The target is an AlpA family phage regulatory protein from Thermodesulfobacteriota.

Target sequence: MQKQKQHQPTEAPPSPSPPATVNPKSLLRLPQVLELIPVSRSAWWAGVKSGLYPAPVKLSANVTCWRASDILEITEGSRHE

Starting antibody Fv, with heavy chain (HC) and light chain (LC) each numbered sequentially: VH: EVQLQQPGPVLVKPGPSVKISCKASGFTSTSTPTHWVKQSHGKSLEWIGLVYPNNGTTYYNQQFKGKATLTVDTSSSTAYMDLNSLTSEDSAVYYCTRYVYGPNRTEVWGTGTTVTVSS VL: QIVLTQSPALMAASPGEKVTITCSVSSSIDTLFLHWYQQKSETSPKPWIYGASNLASGVPVRFSGSGSGTSYSLTISSMEAEDAATYYCQQLYENPLTFGGGTKLEIK

All structures and binding effects described here are computed predictions rather than measurements.

The starting antibody is the first template. What happens with HC Y52D, HC Y59F and LC L97I? HC Tyr52 hydrogen-bonds to the backbone of target Val48 and Tyr53 and rests on Pro54 and Ala55. HC Tyr59 touches target Lys49, and LC Leu97 touches target Ser50.

Result: The design ranks far lower, and no reliable complex is modelled. Trading a well-connected ring at HC 52 for a short, charged side chain is a plausible cause, though the mutations are not tested separately.

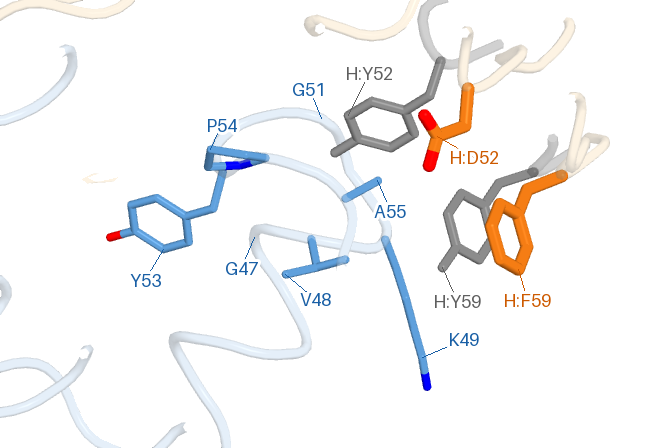
HC Y52D and Y59F overlaid on the template's pose near target Val48, Lys49 and Pro54, with old side chains gray, new ones orange and target residues blue. Throughout, dashed lines are the polar contacts of just the one model drawn; some don't hold up in repeat predictions, and the text doesn't count them.

How do HC T28R, S29L and Y59K fare? HC Thr28 grazes target Glu73, HC Ser29 hydrogen-bonds to it, and HC Tyr59 lies against target Lys49.

Result: The predicted effect is neutral, and the template stays. HC Arg28 makes a backbone hydrogen bond to target His80, while HC Lys59 and LC Asn95 bond to the backbone of target Lys49. HC Leu29 has no lasting contact, and HC Leu50 and Tyr52 lose contacts, so gains and losses may cancel.

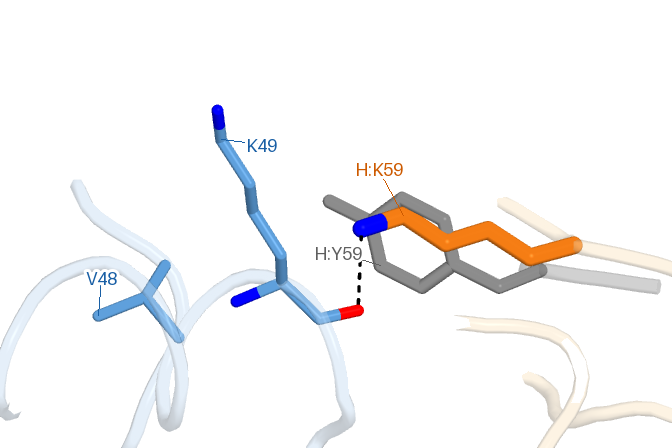
HC Y59K beside target Val48 and Lys49, with the template overlaid on the new pose.

What does HC R105L do, where the arginine lies against target Leu52?

Result: This design is predicted to bind better and becomes the template. HC Leu105 keeps the same partner. A leucine probably suits that hydrophobic side chain better because it brings no charge that needs to stay hydrated.

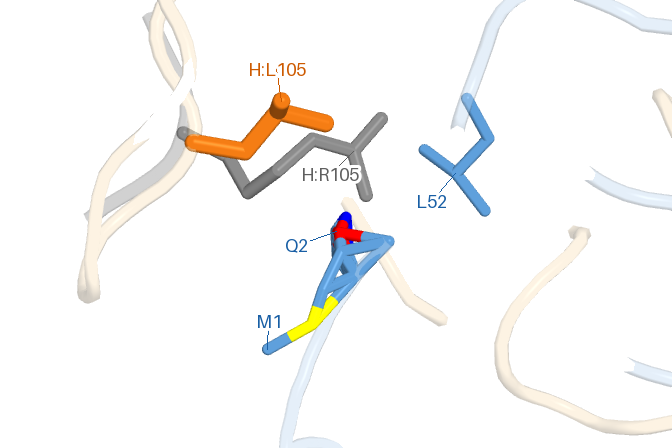
HC R105L with target Met1, Gln2 and Leu52, the earlier binder overlaid on the new pose.

What follows from HC P33D, HC L50M and LC Y93W? The original residues touch target Gly51, Ser50 and Ala46, respectively.

Result: The calculation strongly disfavors the design and cannot place it confidently. An aspartate facing target Gly51 would find no countercharge there, but any of the three mutations could be responsible.

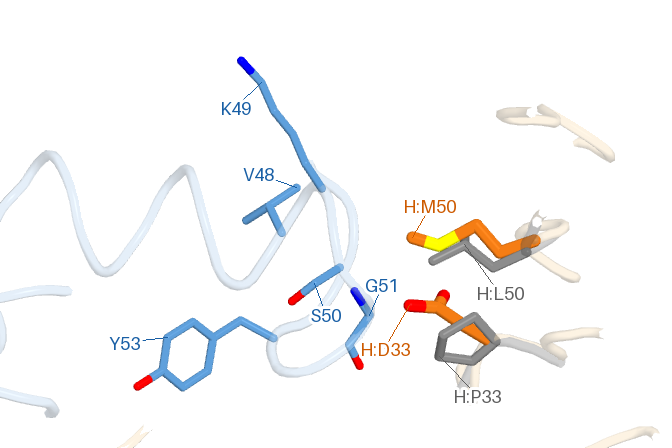
HC L50M and P33D overlaid on the template's pose near target Ser50 and Gly51.

What is the effect of HC Y99F, which removes the hydroxyl from a ring resting on target Gly51 and Leu52?

Result: The predicted effect is strongly negative. HC Phe99 retains only target Leu52, which HC Leu105 no longer contacts, and the hydrogen bond from HC Tyr101 moves from the backbone of target Gly51 to that of Leu52. The hydroxyl has no hydrogen bond to the target, so it may instead help position the antibody's loop.

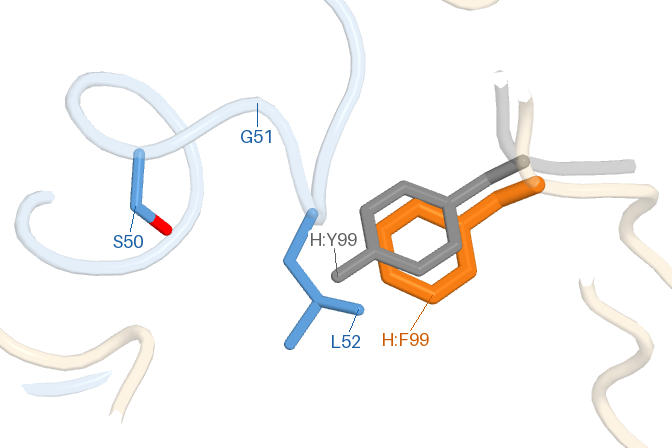
HC Y99F beside target Ser50, Gly51 and Leu52.

How about HC S29D with LC D30L and F33L? HC Ser29 hydrogen-bonds to target Glu73, LC Asp30 brushes target Ala43, and LC Phe33 covers target Ala43, Ala46, Gly47 and Leu52.

Result: Predicted binding is much worse, with no dependable pose. Leucine may cover the small residues of that target helix less fully than a flat ring does, and HC Asp29 could repel target Glu73.

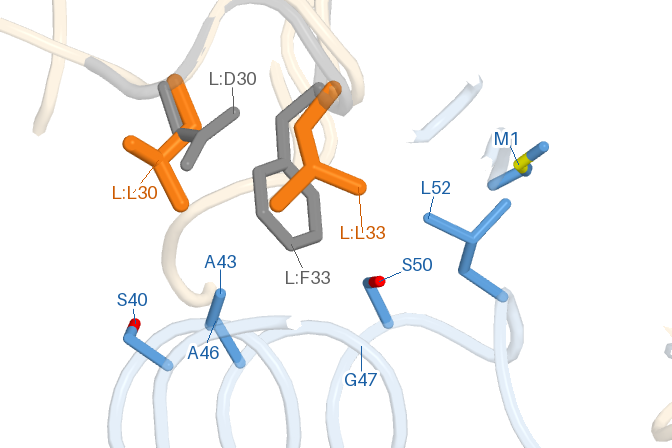
LC F33L and D30L overlaid on the template's pose near target Ala43, Ala46, Gly47 and Leu52.

Where does a design with HC L50F, LC L32E and LC Y93I rank? These positions contact target Ser50, Val39 and Ala46, respectively.

Result: It ranks lower than the template. HC Phe50 spreads across target Lys49, Ser50 and Gly51, but both new LC side chains make only glancing contacts. Hydrogen bonds rearrange, and HC Tyr99 and Tyr101 lose their hold on target Gly51. Weaker hydrophobic packing and a shifted fit may outweigh the added contacts.

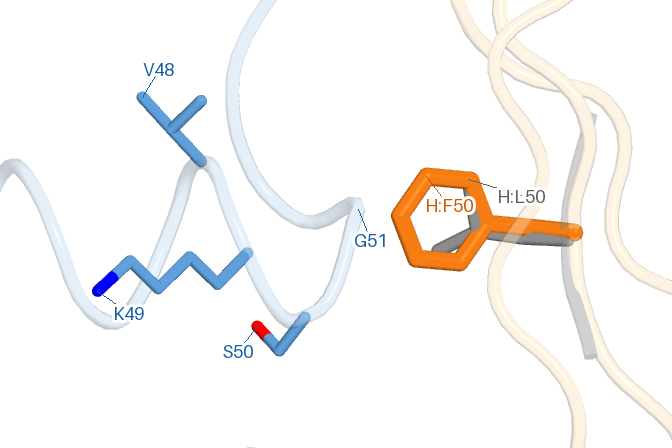
HC L50F beside target Val48 through Gly51.

What happens with HC T28I alone? In the current template, HC Thr28 hydrogen-bonds to target Ser78.

Result: The mutation is disfavored by the calculation. HC Ile28 only brushes the serine. Isoleucine is branched like threonine but has no hydroxyl, so the likely cost is a hydrogen bond lost without replacement.

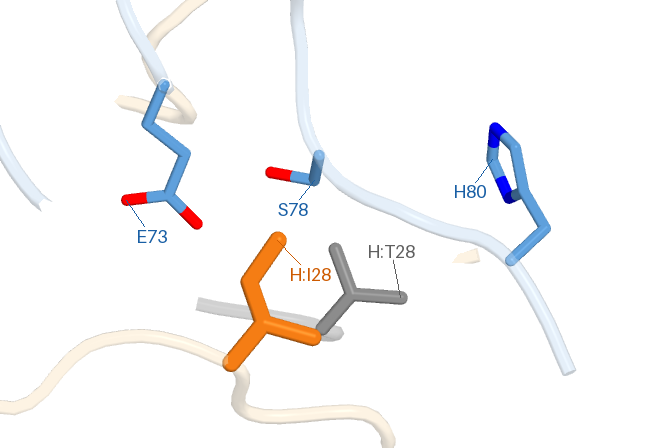
HC T28I near target Glu73, Ser78 and His80.

How do HC Y52W, T57E and V100I compare with the template? HC Tyr52 bonds to the backbone of target Val48 and Tyr53 and lies on Pro54 and Ala55. The other two have no persistent target contact.

Result: The design ranks higher, and all three mutations are carried forward. HC Trp52 covers target Gly51, Pro54 and Ala55. The tyrosine's hydrogen bonds disappear, as does one between HC Ser31 and target Asp70. Broader ring packing may more than repay those losses, although the other two mutations could contribute indirectly.

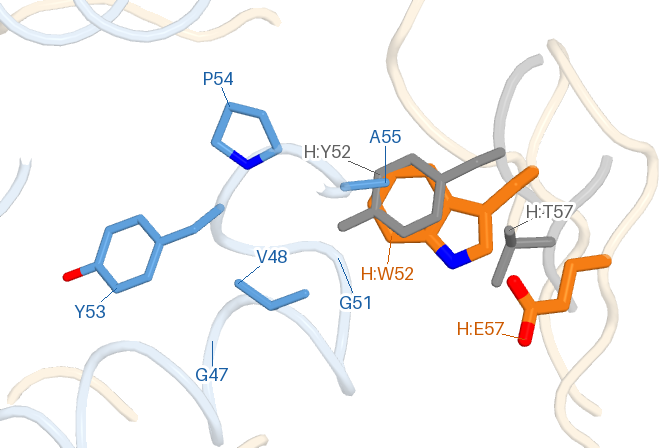
HC Y52W and T57E with target residues including Gly51, Pro54 and Ala55.

What comes of HC P33L, HC P103E and LC F33M? HC Pro33 meets target Gly51, HC Pro103 meets target Glu76, and LC Phe33 spans target Ala43, Ala46, Gly47 and Leu52.

Result: The predicted effect is large and negative, and the complex cannot be modelled with confidence. Removing two prolines may loosen the loops, HC Glu103 could repel target Glu76, and methionine lacks the ring's flat face. These possibilities cannot be separated here.

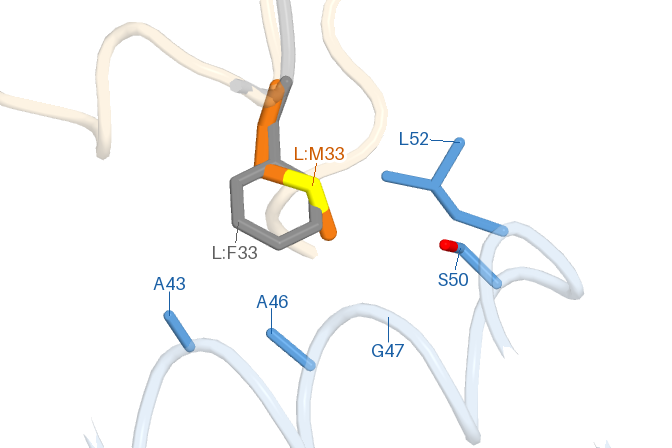
LC F33M overlaid on the template's pose near target Ala43, Ala46, Gly47 and Leu52.

What about HC S29T, G102S and P103K? HC Ser29 now only grazes target Glu73, HC Gly102 skims target Glu73, Ile74 and Gly77, and HC Pro103 rests on target Glu76.

Result: This combination ranks far lower. HC Thr29 and Ser31 gain hydrogen bonds to target Asp70, but HC Ser102 skims only target Gly77, and HC Lys103 finds no stable partner, even in target Glu76. HC Thr28, Leu50 and Trp52 also lose contacts. The glycine-proline pair may set a loop shape on which the wider fit depends.

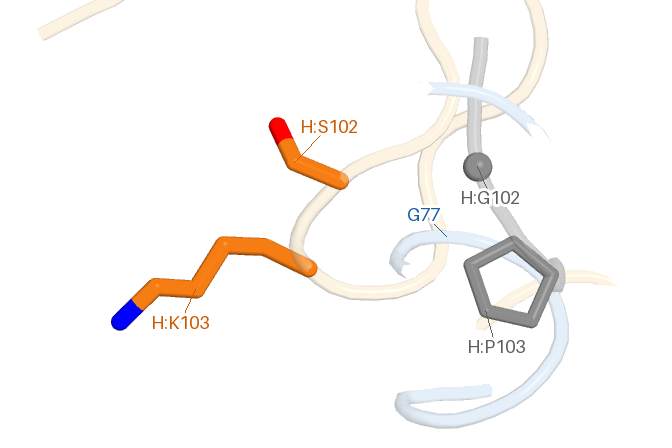
HC P103K and G102S near target Gly77, with the template overlaid on the new pose.

What does HC L105R do in this template, restoring arginine where leucine contacts target Leu52?

Result: The reversion is predicted to bind worse. HC Arg105 only grazes target Leu52 and Tyr53, while HC His35, Leu50 and Tyr99 lose contacts with target Ser50 or Gly51. Both directions of this swap point to a preference for a hydrophobic side chain.

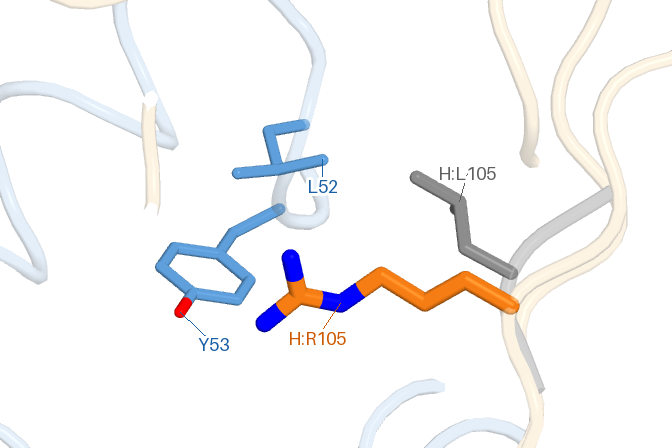
HC L105R beside target Leu52 and Tyr53.

How does HC Y99F fare in the template carrying HC Trp52? HC Tyr99 still lies on target Gly51 and Leu52.

Result: It ranks lower, though less sharply than before. HC Phe99 keeps both partners, so the contacts do not explain the preference for tyrosine.

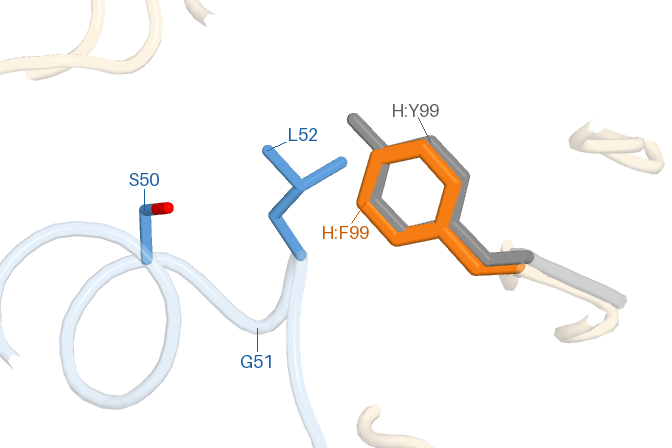
HC Y99F with target Ser50, Gly51 and Leu52.

What happens with HC T32S, which removes a methyl group from a residue with no lasting target contact?

Result: The calculation favors it, and it becomes the template. HC Ser32 makes no lasting contact either, but HC Pro103 now also reaches target Gly77. An indirect adjustment of neighboring loops is possible, though the contacts do not establish one.

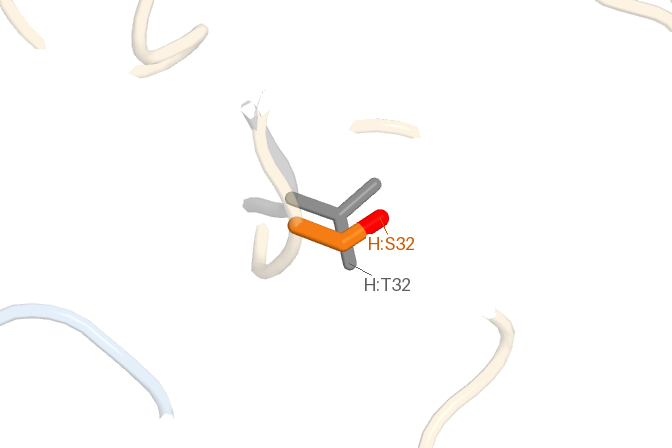
HC T32S, with no target residue close enough to be drawn.

What is the effect of HC W52I, HC Y101W and LC H35M? HC Trp52 covers target Gly51, Pro54 and Ala55. HC Tyr101 bonds to the backbone of target Gly51 and contacts Leu52, Tyr53, Pro54, Glu73 and Ile74. LC His35 brushes target Leu52.

Result: The design is predicted to bind much worse. HC Ile52 keeps only target Ala55, and LC Met35 has no regular contact. HC Trp101 retains most partners and adds a bond to the backbone of target Leu52, but loses Glu73. Reduced coverage at HC 52 is a plausible contributor.

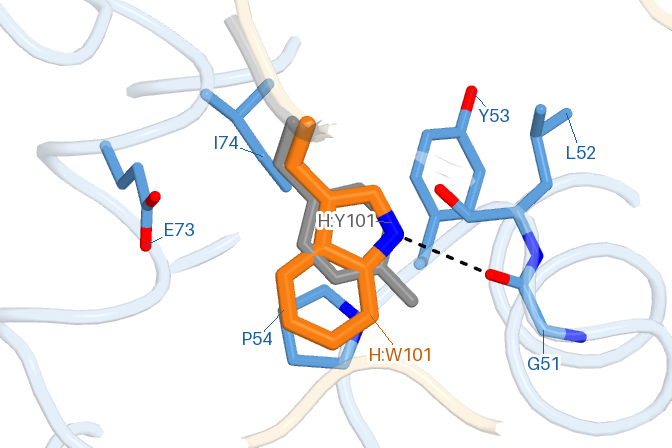
HC Y101W among target Gly51 through Pro54, Glu73 and Ile74.

How do HC N55D, N104Q and T106K fare, at positions that make no sustained contact with the target?

Result: The ranking is essentially unchanged, and the template is kept. The new side chains do not engage the target either, which probably explains why the added charges are tolerated.

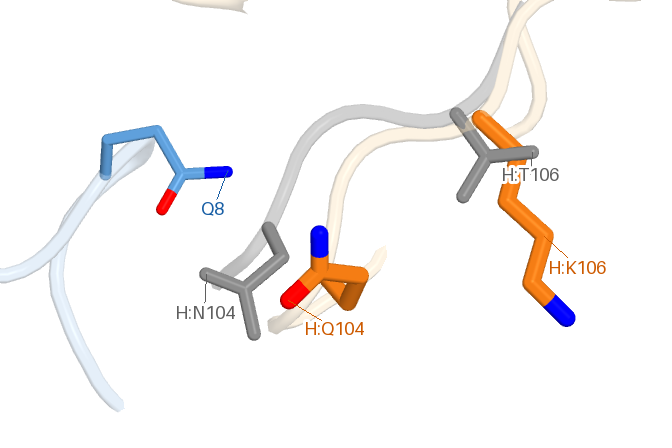
HC N104Q and T106K with target Gln8.

What follows from HC P33A with LC D30N and L32Y? HC Pro33 sits on target Gly51, LC Asp30 grazes target Ala43, and LC Leu32 contacts target Val39.

Result: The set is strongly disfavored by the calculation. HC Ala33 and LC Asn30 lose their contacts, and LC Tyr32 only brushes target Leu52 and Tyr53. HC Ser31 gains a bond to target Asp70, but HC Tyr101 loses target Glu73 and HC Leu105 loses target Leu52. The cost probably reflects looser packing at several places.

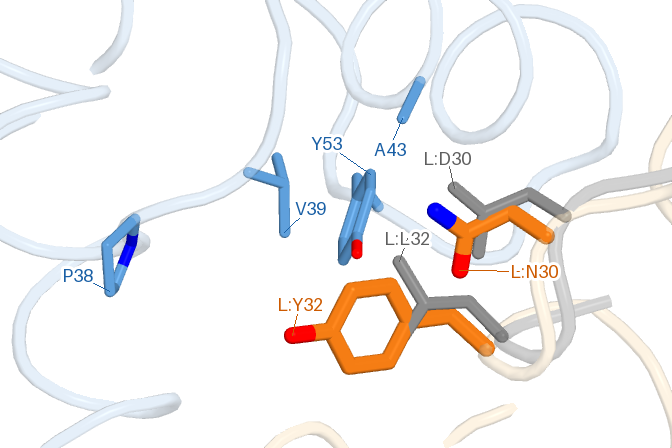
LC L32Y and D30N near target Pro38, Val39, Ala43 and Tyr53.

What does HC G102Q do, where the glycine lightly touches target Glu73, Ile74 and Gly77?

Result: The design ranks far lower. HC Gln102 grazes only target Gly77. New contacts appear elsewhere, but HC His35, Leu50 and Tyr99 lose theirs with target Ser50 or Gly51. As in the serine-containing design, a side chain here may crowd the target or prevent a backbone turn that glycine allows.

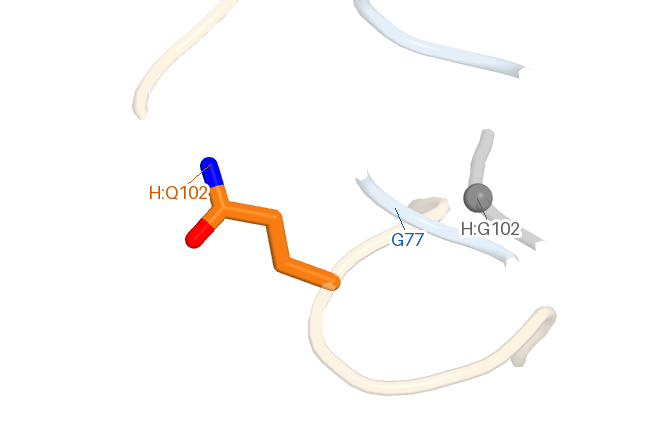
HC G102Q near target Gly77, with the template overlaid on the new pose.

The best design overall carries HC T32S, Y52W, T57E, V100I and R105L, with the LC unchanged. It ranks far higher than the starting antibody, and its interface is predicted with confidence.

Final sequence: VH: EVQLQQPGPVLVKPGPSVKISCKASGFTSTSSPTHWVKQSHGKSLEWIGLVWPNNGETYYNQQFKGKATLTVDTSSSTAYMDLNSLTSEDSAVYYCTRYIYGPNLTEVWGTGTTVTVSS VL: QIVLTQSPALMAASPGEKVTITCSVSSSIDTLFLHWYQQKSETSPKPWIYGASNLASGVPVRFSGSGSGTSYSLTISSMEAEDAATYYCQQLYENPLTFGGGTKLEIK

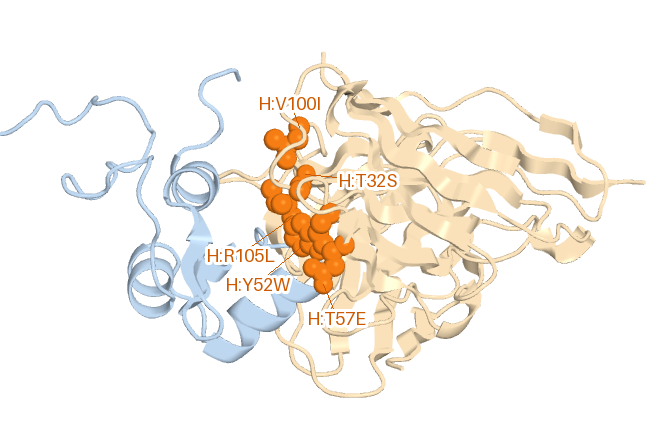
The final complex, with the target pale blue, the binder pale orange and side chains that differ from the start as orange spheres.

What does this target want from a binder? The predictions favor aromatic and hydrophobic side chains around the target stretch from Ser50 to Ala55. The clearest evidence, from single mutations, supports leucine over arginine at HC 105 and tyrosine over phenylalanine at HC 99, both against target Leu52. Serine is also favored over threonine at HC 32, apparently indirectly. Combined mutations suggest a broad ring at HC 52, proline at HC 33, phenylalanine at LC 33 over the target's alanine-rich helix face, and leucine at LC 32 against target Val39.

In the model, HC His35 and Tyr101 anchor this packing through hydrogen bonds to the target backbone, while HC Leu50, LC Leu92 and LC Leu97 gather around target Ser50. Near target Glu76 and Gly77, the predictions favor keeping HC Gly102 and, less certainly, HC Pro103.

They argue against adding a side chain at HC 102, shrinking the contact rings, putting charges on hydrophobic contacts, or removing the HC Thr28 hydrogen bond without compensation. Extra hydrogen bonds alone are a poor guide, since several designs gain them while losing central packing and are predicted to bind worse.